# Mutational analysis of an antibody Fv against dihydrofolate reductase

The binder covered a surface of dihydrofolate reductase formed mainly by loops and helices, with exposed hydrophobic side chains flanked by basic ones. All structures and binding effects were computed, and none has been tested experimentally.

Target sequence: MNLIVAVDKNWGIGKNNKLLASIPSDMKFFRETTTGKVIVMGRKTLESFPGGQPLKNRVNIVLTRDKKYTVKGAEVFHSAEDVLEALKQYATEDIYVIGGESVYRQFLPHCSLAHVTKIDHAYEADTYFPNLDEMPDWELTGISEEQTCFNLEFVFARYERKGQ

Starting Fv: VH: QVQLQQPGAEVVKPGASVRLSCKASGYSITSHFFNWVKQRPGQGLEWIGNIYPFNGAANHNEKFKSKATLTADTSSSTAYMQLSSLTSDDSAVYYCARDIGWFFLIEYWGQGTTLTVSS VL: DVQMTQSPASLSVSVGETVTITCRASENIGDDLAWYQQKQGKSPQLLVYATDYLLAGVPSRFSGSGSGTQYSLKINSLQSEDFGSYYCQHDDNGRTTFGSGTKLEIK

Modelled complex:
């Protein structure tokens, strides 16, 4: 399956349970890439969507330890094993892990392609994504030209897992 | 809870400058953009511009680039818009508003400041 | 620069009628179109995004449609609380454009 993540220079992804930055063109990339697909996320990520509701035109899958949590239009699970079982009905190339931190860490071993937005800045962060450049089973296979949005410089990078 | 607080009204003389404020609460202001929107009486919405408080980067509707200056003070969680060389055309309601990050939709609006430019 | 022109500019209608408001973009904007409602004396409120996706709590009598350069907001069986002004909106990488606006008035 695939994942999408934005990282700073130090592979930071968040501070105090919030994103480090909000980049319009990165959000457009996310929207276009996941349309018609399956997205796997934590509860806080879904709650950050417009109106706090599941996104249109894709399957919304939520992993949360809160057994009382429900949301109309999403499938809610309470363990990674239950999510993986439910995901068997979908083509693996159509599945996207979109965060947050706990969801990334639980599902990264099952991912073979990563879309990584690399922000050319070092934020103060308290949550991190594993540095794929230091992982021997991952390879940088594509990189965009430099992008600029509101004086933030970044690139769209593609990483792929070397076999299994 | 995201809240944006604006003064209700400002009255100024033609040719002067004014600085409108927007105080945010319920989130970290460095994680989103402040948007400013103008609406003259009985008229439509005009996007003036936005500012990213983290680094002070601003983007303007070209019509307002020389009229409006956007700043932010992260220590007070407040965005500012200074309007210069005021004329009667600048009499309007000015909204500050915040995007939600996703799709860059403006979902949170201040109540607006009514600016009256009067001799 | 994307320009967005709404029609009609104003419309006098009665409760229970069906209304269609249109928004024309100067270039292809894909599905990046939202609709806002502004009631008299209030701030605008988001109703629809991604052309046709209603926010939770928005009545199902509202529907969005369109593609390319032509978009519509339809209100079936208009209610008294639906009077006010409507704006389409497009965001292009943090640059926002609002449509010219449509004012719905009671007949």
């Amino acid at each position: 399956m695939n994942l999408i993540v934005a990282v700073d220079k130090n592979w930071g992804i968040g501070k105090n349970n919030k994103l480090l930055a909000s980049i319009p063109s990165d959000m457009k990339f996310f929207r276009e890439t996941t349309t018609g697909k399956v997205i796997v996320m934590g509860r806080k990520t879904l709650e950050s969507f417009p109106g706090g509701q599941p996104l249109k035109n894709r399957v919304n899958i939520v992993l949360t330890r809160d057994k009382k949590y429900t949301v109309k239009g999403a499938e809610v699970f309470h363990s990674a094993e239950d999510v993986l079982e439910a995901l068997k009905q979908y083509a693996t190339e159509d599945i996207y892990v979109i965060g947050g931190e706990s969801v990334y860490r639980q599902f990264l071993p099952h991912c073979s392609l990563a879309h990584v937005t690399k922000i050319d800045h070092a934020y103060e962060a308290d949550t991190y994504f594993p540095n794929l450049d230091e992982m021997p089973d991952w390879e940088l296979t594509g990189i965009s030209e430099e992008q600029t949005c509101f004086n933030l410089e970044f690139v769209f990078a593609r990483y792929e897992r070397k076999g299994q | 809870q995201v809240q944006l607080q604006q003064p209700g009204a400002e009255v100024v003389k033609p040719g002067a400058s004014v600085r409108l404020s927007c105080k945010a609460s319920g989130y970290s202001i460095t994680s989103h953009f402040f948007n400013w929107v103008k609406q003259r009486p009985g008229q439509g919405l005009e996007w003036i511009g936005n500012i990213y408080p983290f680094n002070g980067a601003a983007n303007h509707n070209e019509k307002f680039k020389s009229k409006a200056t956007l700043t932010a003070d992260t220590s007070s969680s407040t965005a500012y818009m200074q309007l210069s060389s005021l004329t009667s055309d600048d009499s309007a309601v000015y909204y500050c508003a915040r995007d939600i990050g996703w799709f860059f939709l403006i979902e949170y609006w201040g109540q607006g400041t009514t600016l009256t430019v009067s001799s | 620069d994307v320009q967005m022109t709404q029609s009609p500019a104003s419309l006098s209608v009665s409760v229970g009628e069906t209304v269609t408001i249109t928004c024309r973009a100067s270039e292809n904007i894909g599905d990046d179109l939202a609709w806002y409602q502004q009631k008299q004396g209030k701030s605008p409120q988001l109703l629809v995004y991604a052309t046709d996706y209603l926010l939770a709590g928005v009545p199902s009598r509202f529907s969005g449609s369109g593609s390319g350069t032509q978009y519509s907001l339809k209100i079936n069986s208009l209610q008294s609380e639906d009077f006010g002004s409507y704006y389409c909106q497009h965001d292009d990488n943090g640059r926002t454009t609002f449509g010219s606006g449509t004012k719905l008035e009671i007949k």

Numbering is sequential along each chain. Binder residues are marked heavy or light, and unmarked residues belong to the target.

Initially, heavy CDR-H3 lay against Met27, Phe30, Phe49 and Pro50, while CDR-H1 and CDR-H2 gathered around Phe150. Light CDR-L2 followed Gly51 to Lys56, and light-chain aspartates paired with Arg31 and Lys56. Each mutant was compared with the parent sequence, the best design up to that point.

## 1. Heavy 59 and light 50 and 94

If heavy p.Asn59Gly and light p.Ala50Ser + p.Gly94Leu were introduced, binding was predicted to stay about the same. Heavy Gly59 gave up packing on Phe150, which light Leu94 now reached, and light Ser50 formed a backbone hydrogen bond to Lys56. Gains and losses may have cancelled, and the parent sequence was retained.

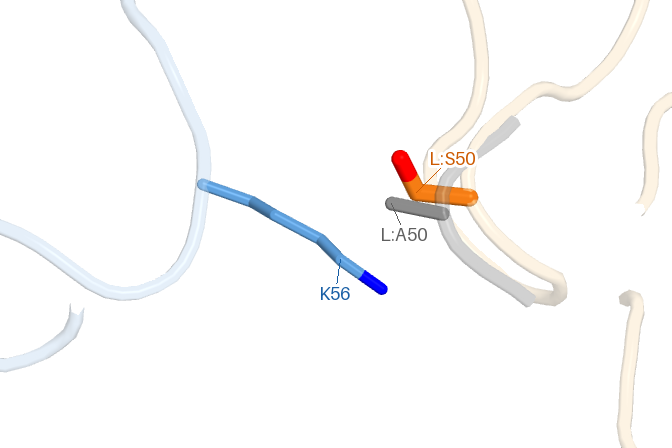
Light p.Ala50Ser beside Lys56, with the old side chain in gray, the new in orange and target residues in blue. The close-ups each come from a single predicted structure, whose polar contacts are dashed; a bond that most other predictions lack is treated as absent in the text.

## 2. Light 53

Relative to the parent sequence, light p.Tyr53Leu was predicted to weaken the association greatly. The tyrosine had packed along Gln53, Pro54, Leu55 and Lys56 and hydrogen-bonded to the Pro54 backbone. Leucine offers neither a broad ring nor a hydroxyl, which may explain why the mutant could not be placed reliably on the target. It was discarded.

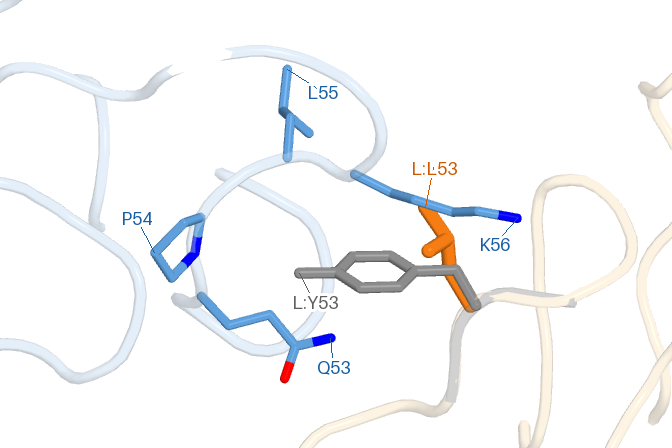
Light p.Tyr53Leu laid onto the parent's pose, with Gln53, Pro54, Leu55 and Lys56.

## 3. Heavy 54

Following heavy p.Phe54Val, predicted binding was enhanced. Valine packed on His121 and Tyr123 as phenylalanine had, and heavy Trp102 gained a backbone hydrogen bond to Arg31. A compact hydrophobic side chain apparently sufficed here and may have let the other loops settle. This mutant became the parent sequence.

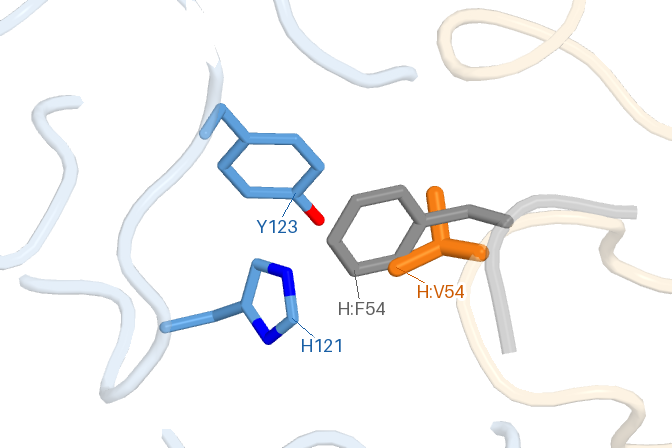
Heavy p.Phe54Val beside His121 and Tyr123.

## 4. Heavy 33, 52 and 55 and light 54

When heavy p.Phe33Val + p.Tyr52Trp + p.Asn55Tyr and light p.Leu54Gly were introduced, modeled binding was weakened. Heavy Val33 lost the packing on Pro24 and Phe150. Heavy Trp52 and Tyr55 packed more widely, and the latter took over the hydrogen bond to Tyr123, but the bond from heavy Asn55 to the Phe150 backbone disappeared. Light Gly54 kept its backbone bond to Gln53. The added aromatic bulk seemingly did not repay the losses, and the set was dropped.

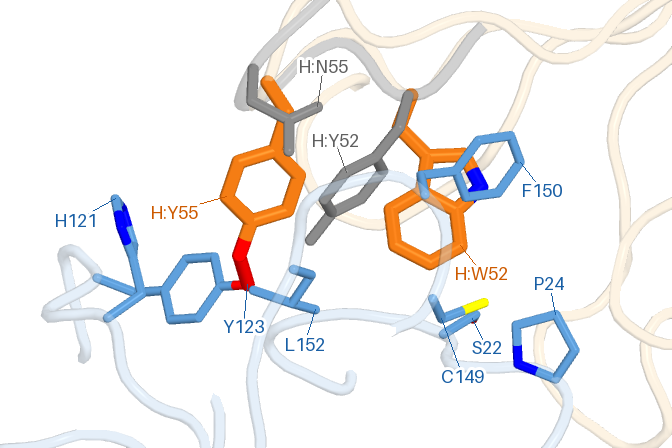
Heavy p.Tyr52Trp + p.Asn55Tyr near Ser22, His121, Tyr123, Phe150 and Leu152.

## 5. Heavy 32, 102 and 103 and light 55

Heavy p.His32Asn + p.Trp102Tyr + p.Phe103Tyr with light p.Leu55Met gave weaker computed binding. Heavy Tyr102 still met Met27, Phe30 and Phe49 but lacked the tryptophan's packing on Leu19 and Thr45 and its hydrogen bonds to Ser48. Heavy Tyr103 kept Arg31 but left Pro50 and Leu55, while heavy Asn32 and light Met55 only grazed the target. Thinner packing around CDR-H3 was a plausible cause, and the parent sequence stood.

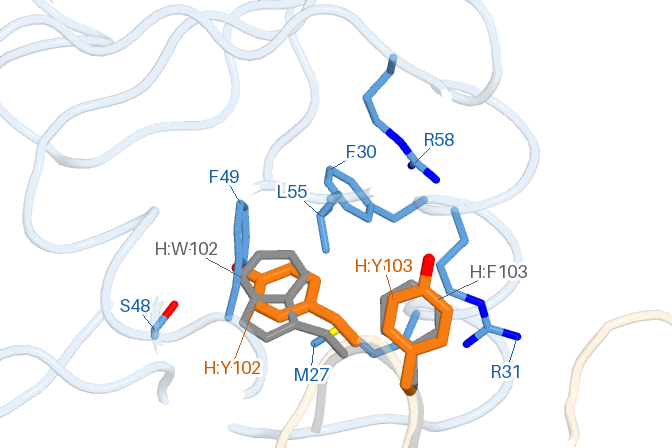
Heavy p.Trp102Tyr + p.Phe103Tyr near Met27, Phe30, Arg31, Ser48 and Phe49.

## 6. Light 55

If light p.Leu55Tyr was introduced, binding was expected to weaken sharply. Both side chains packed on Gly51, so the local contact did not explain the result. Elsewhere, heavy Ser31 and Tyr52 lost their hydrogen bonds to Ser22 and Tyr123 and found other packing partners, suggesting that the whole Fv had shifted. The mutant was set aside.

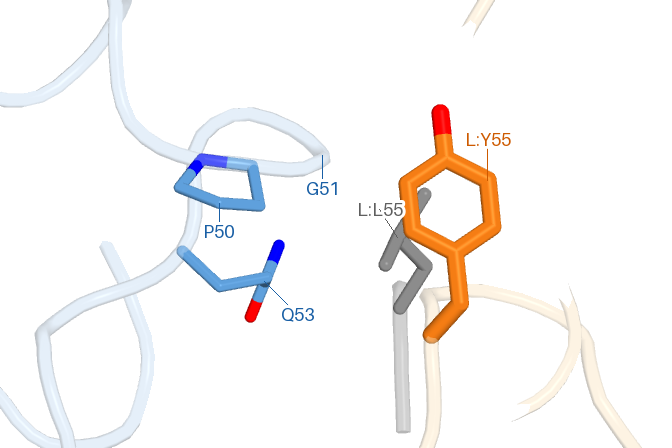
Light p.Leu55Tyr beside Pro50, Gly51 and Gln53.

## 7. Heavy 28, 57 and 103

Relative to the parent sequence, heavy p.Ser28Thr + p.Ala57Gly + p.Phe103Tyr strengthened the predicted association. Heavy position 28 made no lasting contact with either side chain, and heavy Gly57 largely withdrew from Phe150 and Asn151. Heavy Tyr103 again kept only Arg31, but heavy Trp102 now covered Pro50 and Leu55, while losing Leu19 and its bond to Arg31. These exchanges did not clearly account for the gain. All three mutations were carried forward.

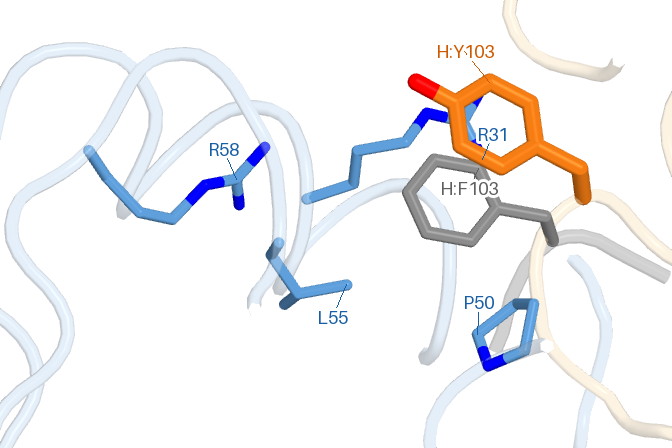
Heavy p.Phe103Tyr with Arg31, Pro50, Leu55 and Arg58.

## 8. Heavy 33, 52 and 103 and light 52

Following heavy p.Phe33Thr + p.Tyr52Ile + p.Tyr103Val and light p.Asp52Tyr, predicted binding was greatly reduced, and no dependable binding geometry emerged. The mutations removed heavy-chain rings that had rested on Pro24, Phe150, Leu152 and Arg31, a hydroxyl bonded to Tyr123, and a light-chain salt bridge to Lys56. Their separate costs could not be resolved, and none was kept.

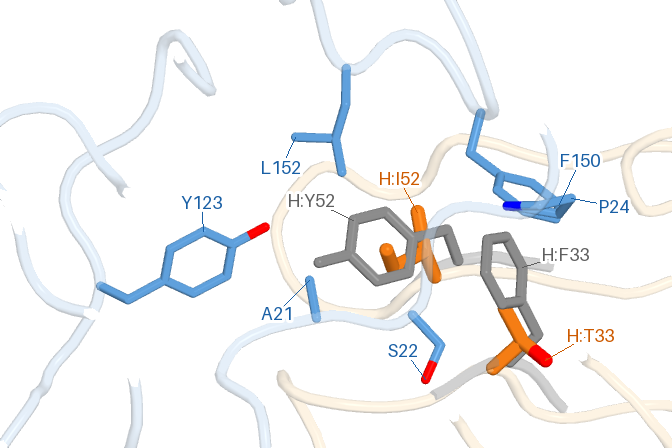
Heavy p.Phe33Thr + p.Tyr52Ile near Pro24, Tyr123, Phe150 and Leu152.

## 9. Heavy 32, 58 and 102 and light 53

When heavy p.His32Asn + p.Ala58Thr + p.Trp102Tyr and light p.Tyr53Arg were introduced, modeled binding was severely weakened, leaving the pose uncertain. Heavy His32 and Ala58 had been peripheral, whereas heavy Trp102 had covered the hydrophobic patch around Phe49. Light Arg53 replaced a ring with a positive charge where the tyrosine had met Lys56. Given mutant 2, that mutation was a likely contributor. The parent sequence was unchanged.

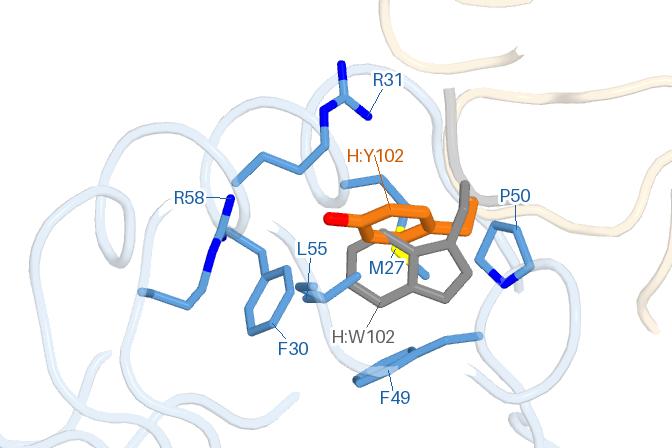
Heavy p.Trp102Tyr with Met27, Phe30, Phe49, Pro50 and Leu55.

## 10. Heavy 30

Heavy p.Thr30Trp gave weaker computed binding. The threonine had packed on Tyr123, whereas tryptophan found no stable partner, perhaps being too large to settle there. Heavy Val54 regained Tyr123, but heavy Trp102 lost Leu55. Threonine was retained.

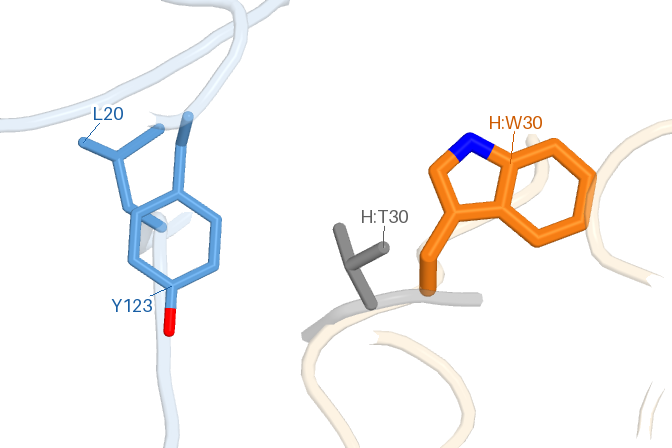
Heavy p.Thr30Trp near Leu20 and Tyr123.

## 11. Heavy 100 to 102 and light 55

If heavy p.Ile100Ala + p.Gly101Tyr + p.Trp102Tyr and light p.Leu55Tyr were introduced, binding was predicted to improve. Where glycine had scarcely reached the target, heavy Tyr101 packed on Lys18, Leu19, Ser22 and Ser48 and hydrogen-bonded to the Leu19 backbone. Heavy Ala100 kept Pro50 and, like heavy Asp99, gained a hydrogen bond to Ser22. Heavy Tyr102 held Met27, Phe30 and Phe49, trading Pro50 and Leu55 for Leu19 and a backbone bond to Arg31. Light Tyr55 covered both Pro50 and Gly51.

Heavy Tyr102 and light Tyr55 had each appeared in mutants predicted to bind less well, so their effects probably depended on context. The new ring at heavy position 101 may have filled unused space, although no mutant isolated it. The whole set entered the parent sequence.

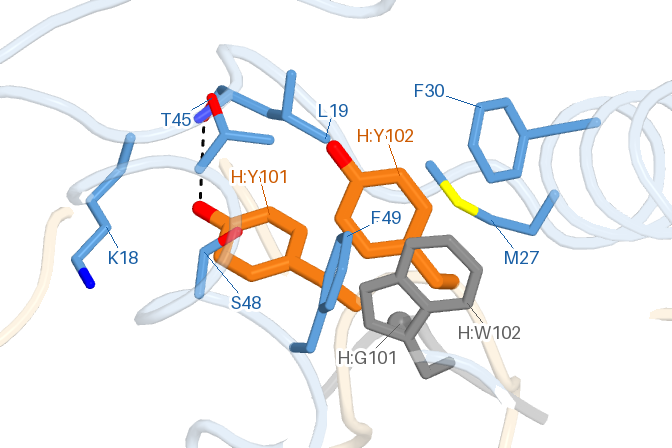
Heavy p.Gly101Tyr + p.Trp102Tyr near Lys18, Leu19, Met27, Phe30, Ser48 and Phe49.

## 12. Heavy 101 and light 32 and 49

Relative to the parent sequence, heavy p.Tyr101Val with light p.Asp32Tyr + p.Tyr49His weakened the modeled association. Heavy Val101 retained only packing on Leu19. Light Tyr32 exchanged the salt bridge to Arg31 for packing and a hydrogen bond to Glu32, and light His49 lost both Pro50 and the hydrogen bond to Gln53. Shorter side chains and the missing charge could each have contributed. The mutant was not pursued.

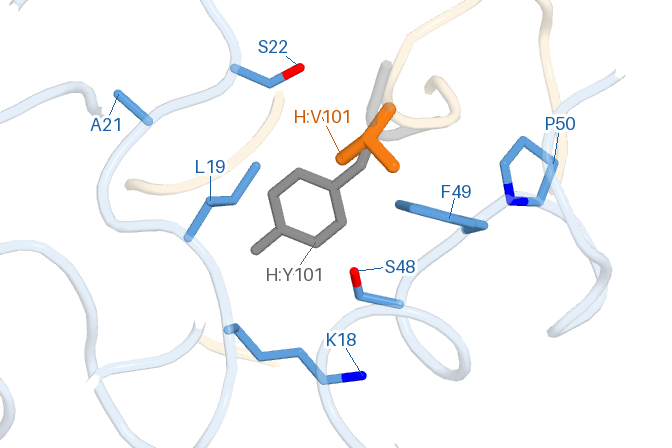
Heavy p.Tyr101Val near Lys18, Leu19, Ser22 and Ser48.

## 13. Heavy 33 and 55 and light 53

Following heavy p.Phe33Met + p.Asn55Ile and light p.Tyr53Ser, expected binding was markedly reduced. Heavy Met33 preserved the packing on Pro24 and Phe150. Heavy Ile55 packed on Asn151 and Leu152 but could not replace the amide's hydrogen bonds to the target backbone. Light Ser53 merely brushed Lys56, suggesting that a hydroxyl without the ring's reach was insufficient. The parent sequence was kept.

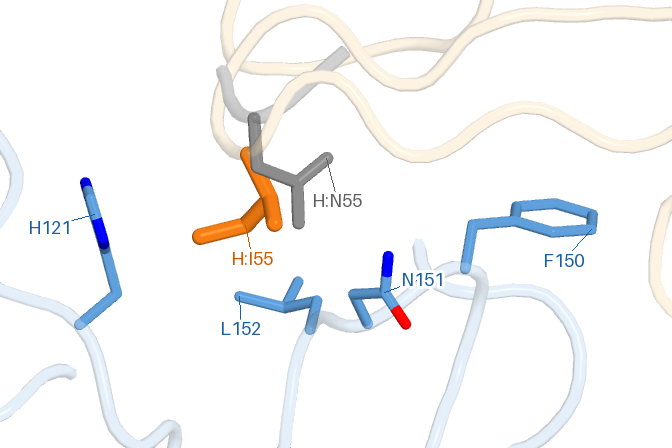
Heavy p.Asn55Ile beside Phe150, Asn151 and Leu152.

## 14. Heavy 31, 33 and 104 and light 55

When heavy p.Ser31Thr + p.Phe33Ile + p.Phe104Pro and light p.Tyr55Leu were introduced, predicted binding was weakened. Heavy Thr31 kept the backbone bond to Ser22 and added packing on Leu20, and heavy Ile33 still met Pro24 and Phe150. Heavy Pro104 contacted Arg31 instead of Pro24, light Leu55 lost Pro50, and heavy Ala100 lost its bond to Ser22. Proline may have reshaped CDR-H3, but its effect was not separable. The mutations were discarded.

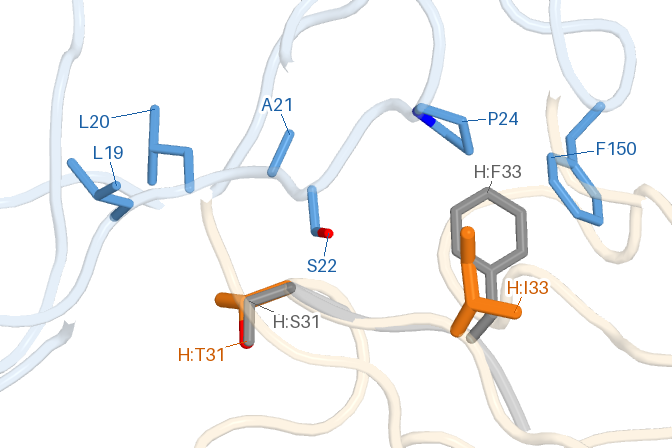
Heavy p.Ser31Thr + p.Phe33Ile near Leu20, Ser22, Pro24 and Phe150.

## The best design and what the target favored

Mutant 11 was the best overall, with a confidently modeled interface and far better predicted binding than the starting Fv. It carried heavy p.Ser28Thr + p.Phe54Val + p.Ala57Gly + p.Ile100Ala + p.Gly101Tyr + p.Trp102Tyr + p.Phe103Tyr and light p.Leu55Tyr.

Final Fv: VH: QVQLQQPGAEVVKPGASVRLSCKASGYTITSHFFNWVKQRPGQGLEWIGNIYPVNGGANHNEKFKSKATLTADTSSSTAYMQLSSLTSDDSAVYYCARDAYYYFLIEYWGQGTTLTVSS VL: DVQMTQSPASLSVSVGETVTITCRASENIGDDLAWYQQKQGKSPQLLVYATDYLYAGVPSRFSGSGSGTQYSLKINSLQSEDFGSYYCQHDDNGRTTFGSGTKLEIK

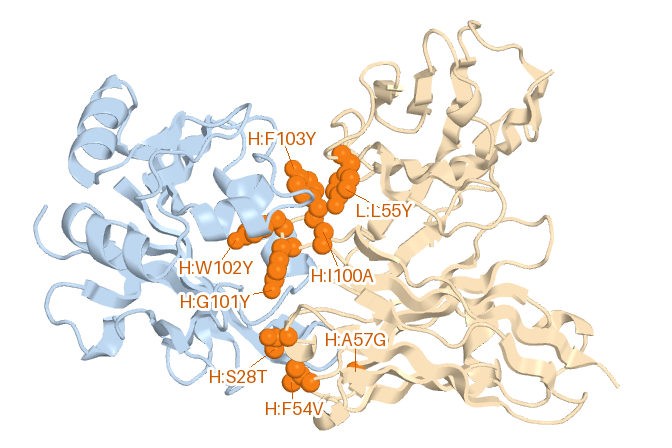
The final complex, with the target in pale blue, the binder in pale orange and side chains differing from the start as orange spheres.

The predictions favored aromatic side chains at heavy positions 101 to 104, covering Leu19, Pro24, Met27, Phe30, Arg31, Phe49 and Pro50. They also favored tyrosine at light position 53 along Gln53 to Lys56, since every mutant replacing it fared far worse. Single mutations supported compact residues near Tyr123, namely heavy Thr30 and Val54.

Combined mutants gave less direct support for keeping heavy Phe33 on Pro24 and Phe150, hydrogen-bonding side chains at heavy Tyr52 and Asn55, and light Asp32 and Asp52 opposite Arg31 and Lys56. The predictions argued against large rings at heavy positions 30 and 54, against giving up those salt bridges or hydrogen bonds to the target backbone for packing, and against adding light Tyr55 without its accompanying heavy-chain mutations.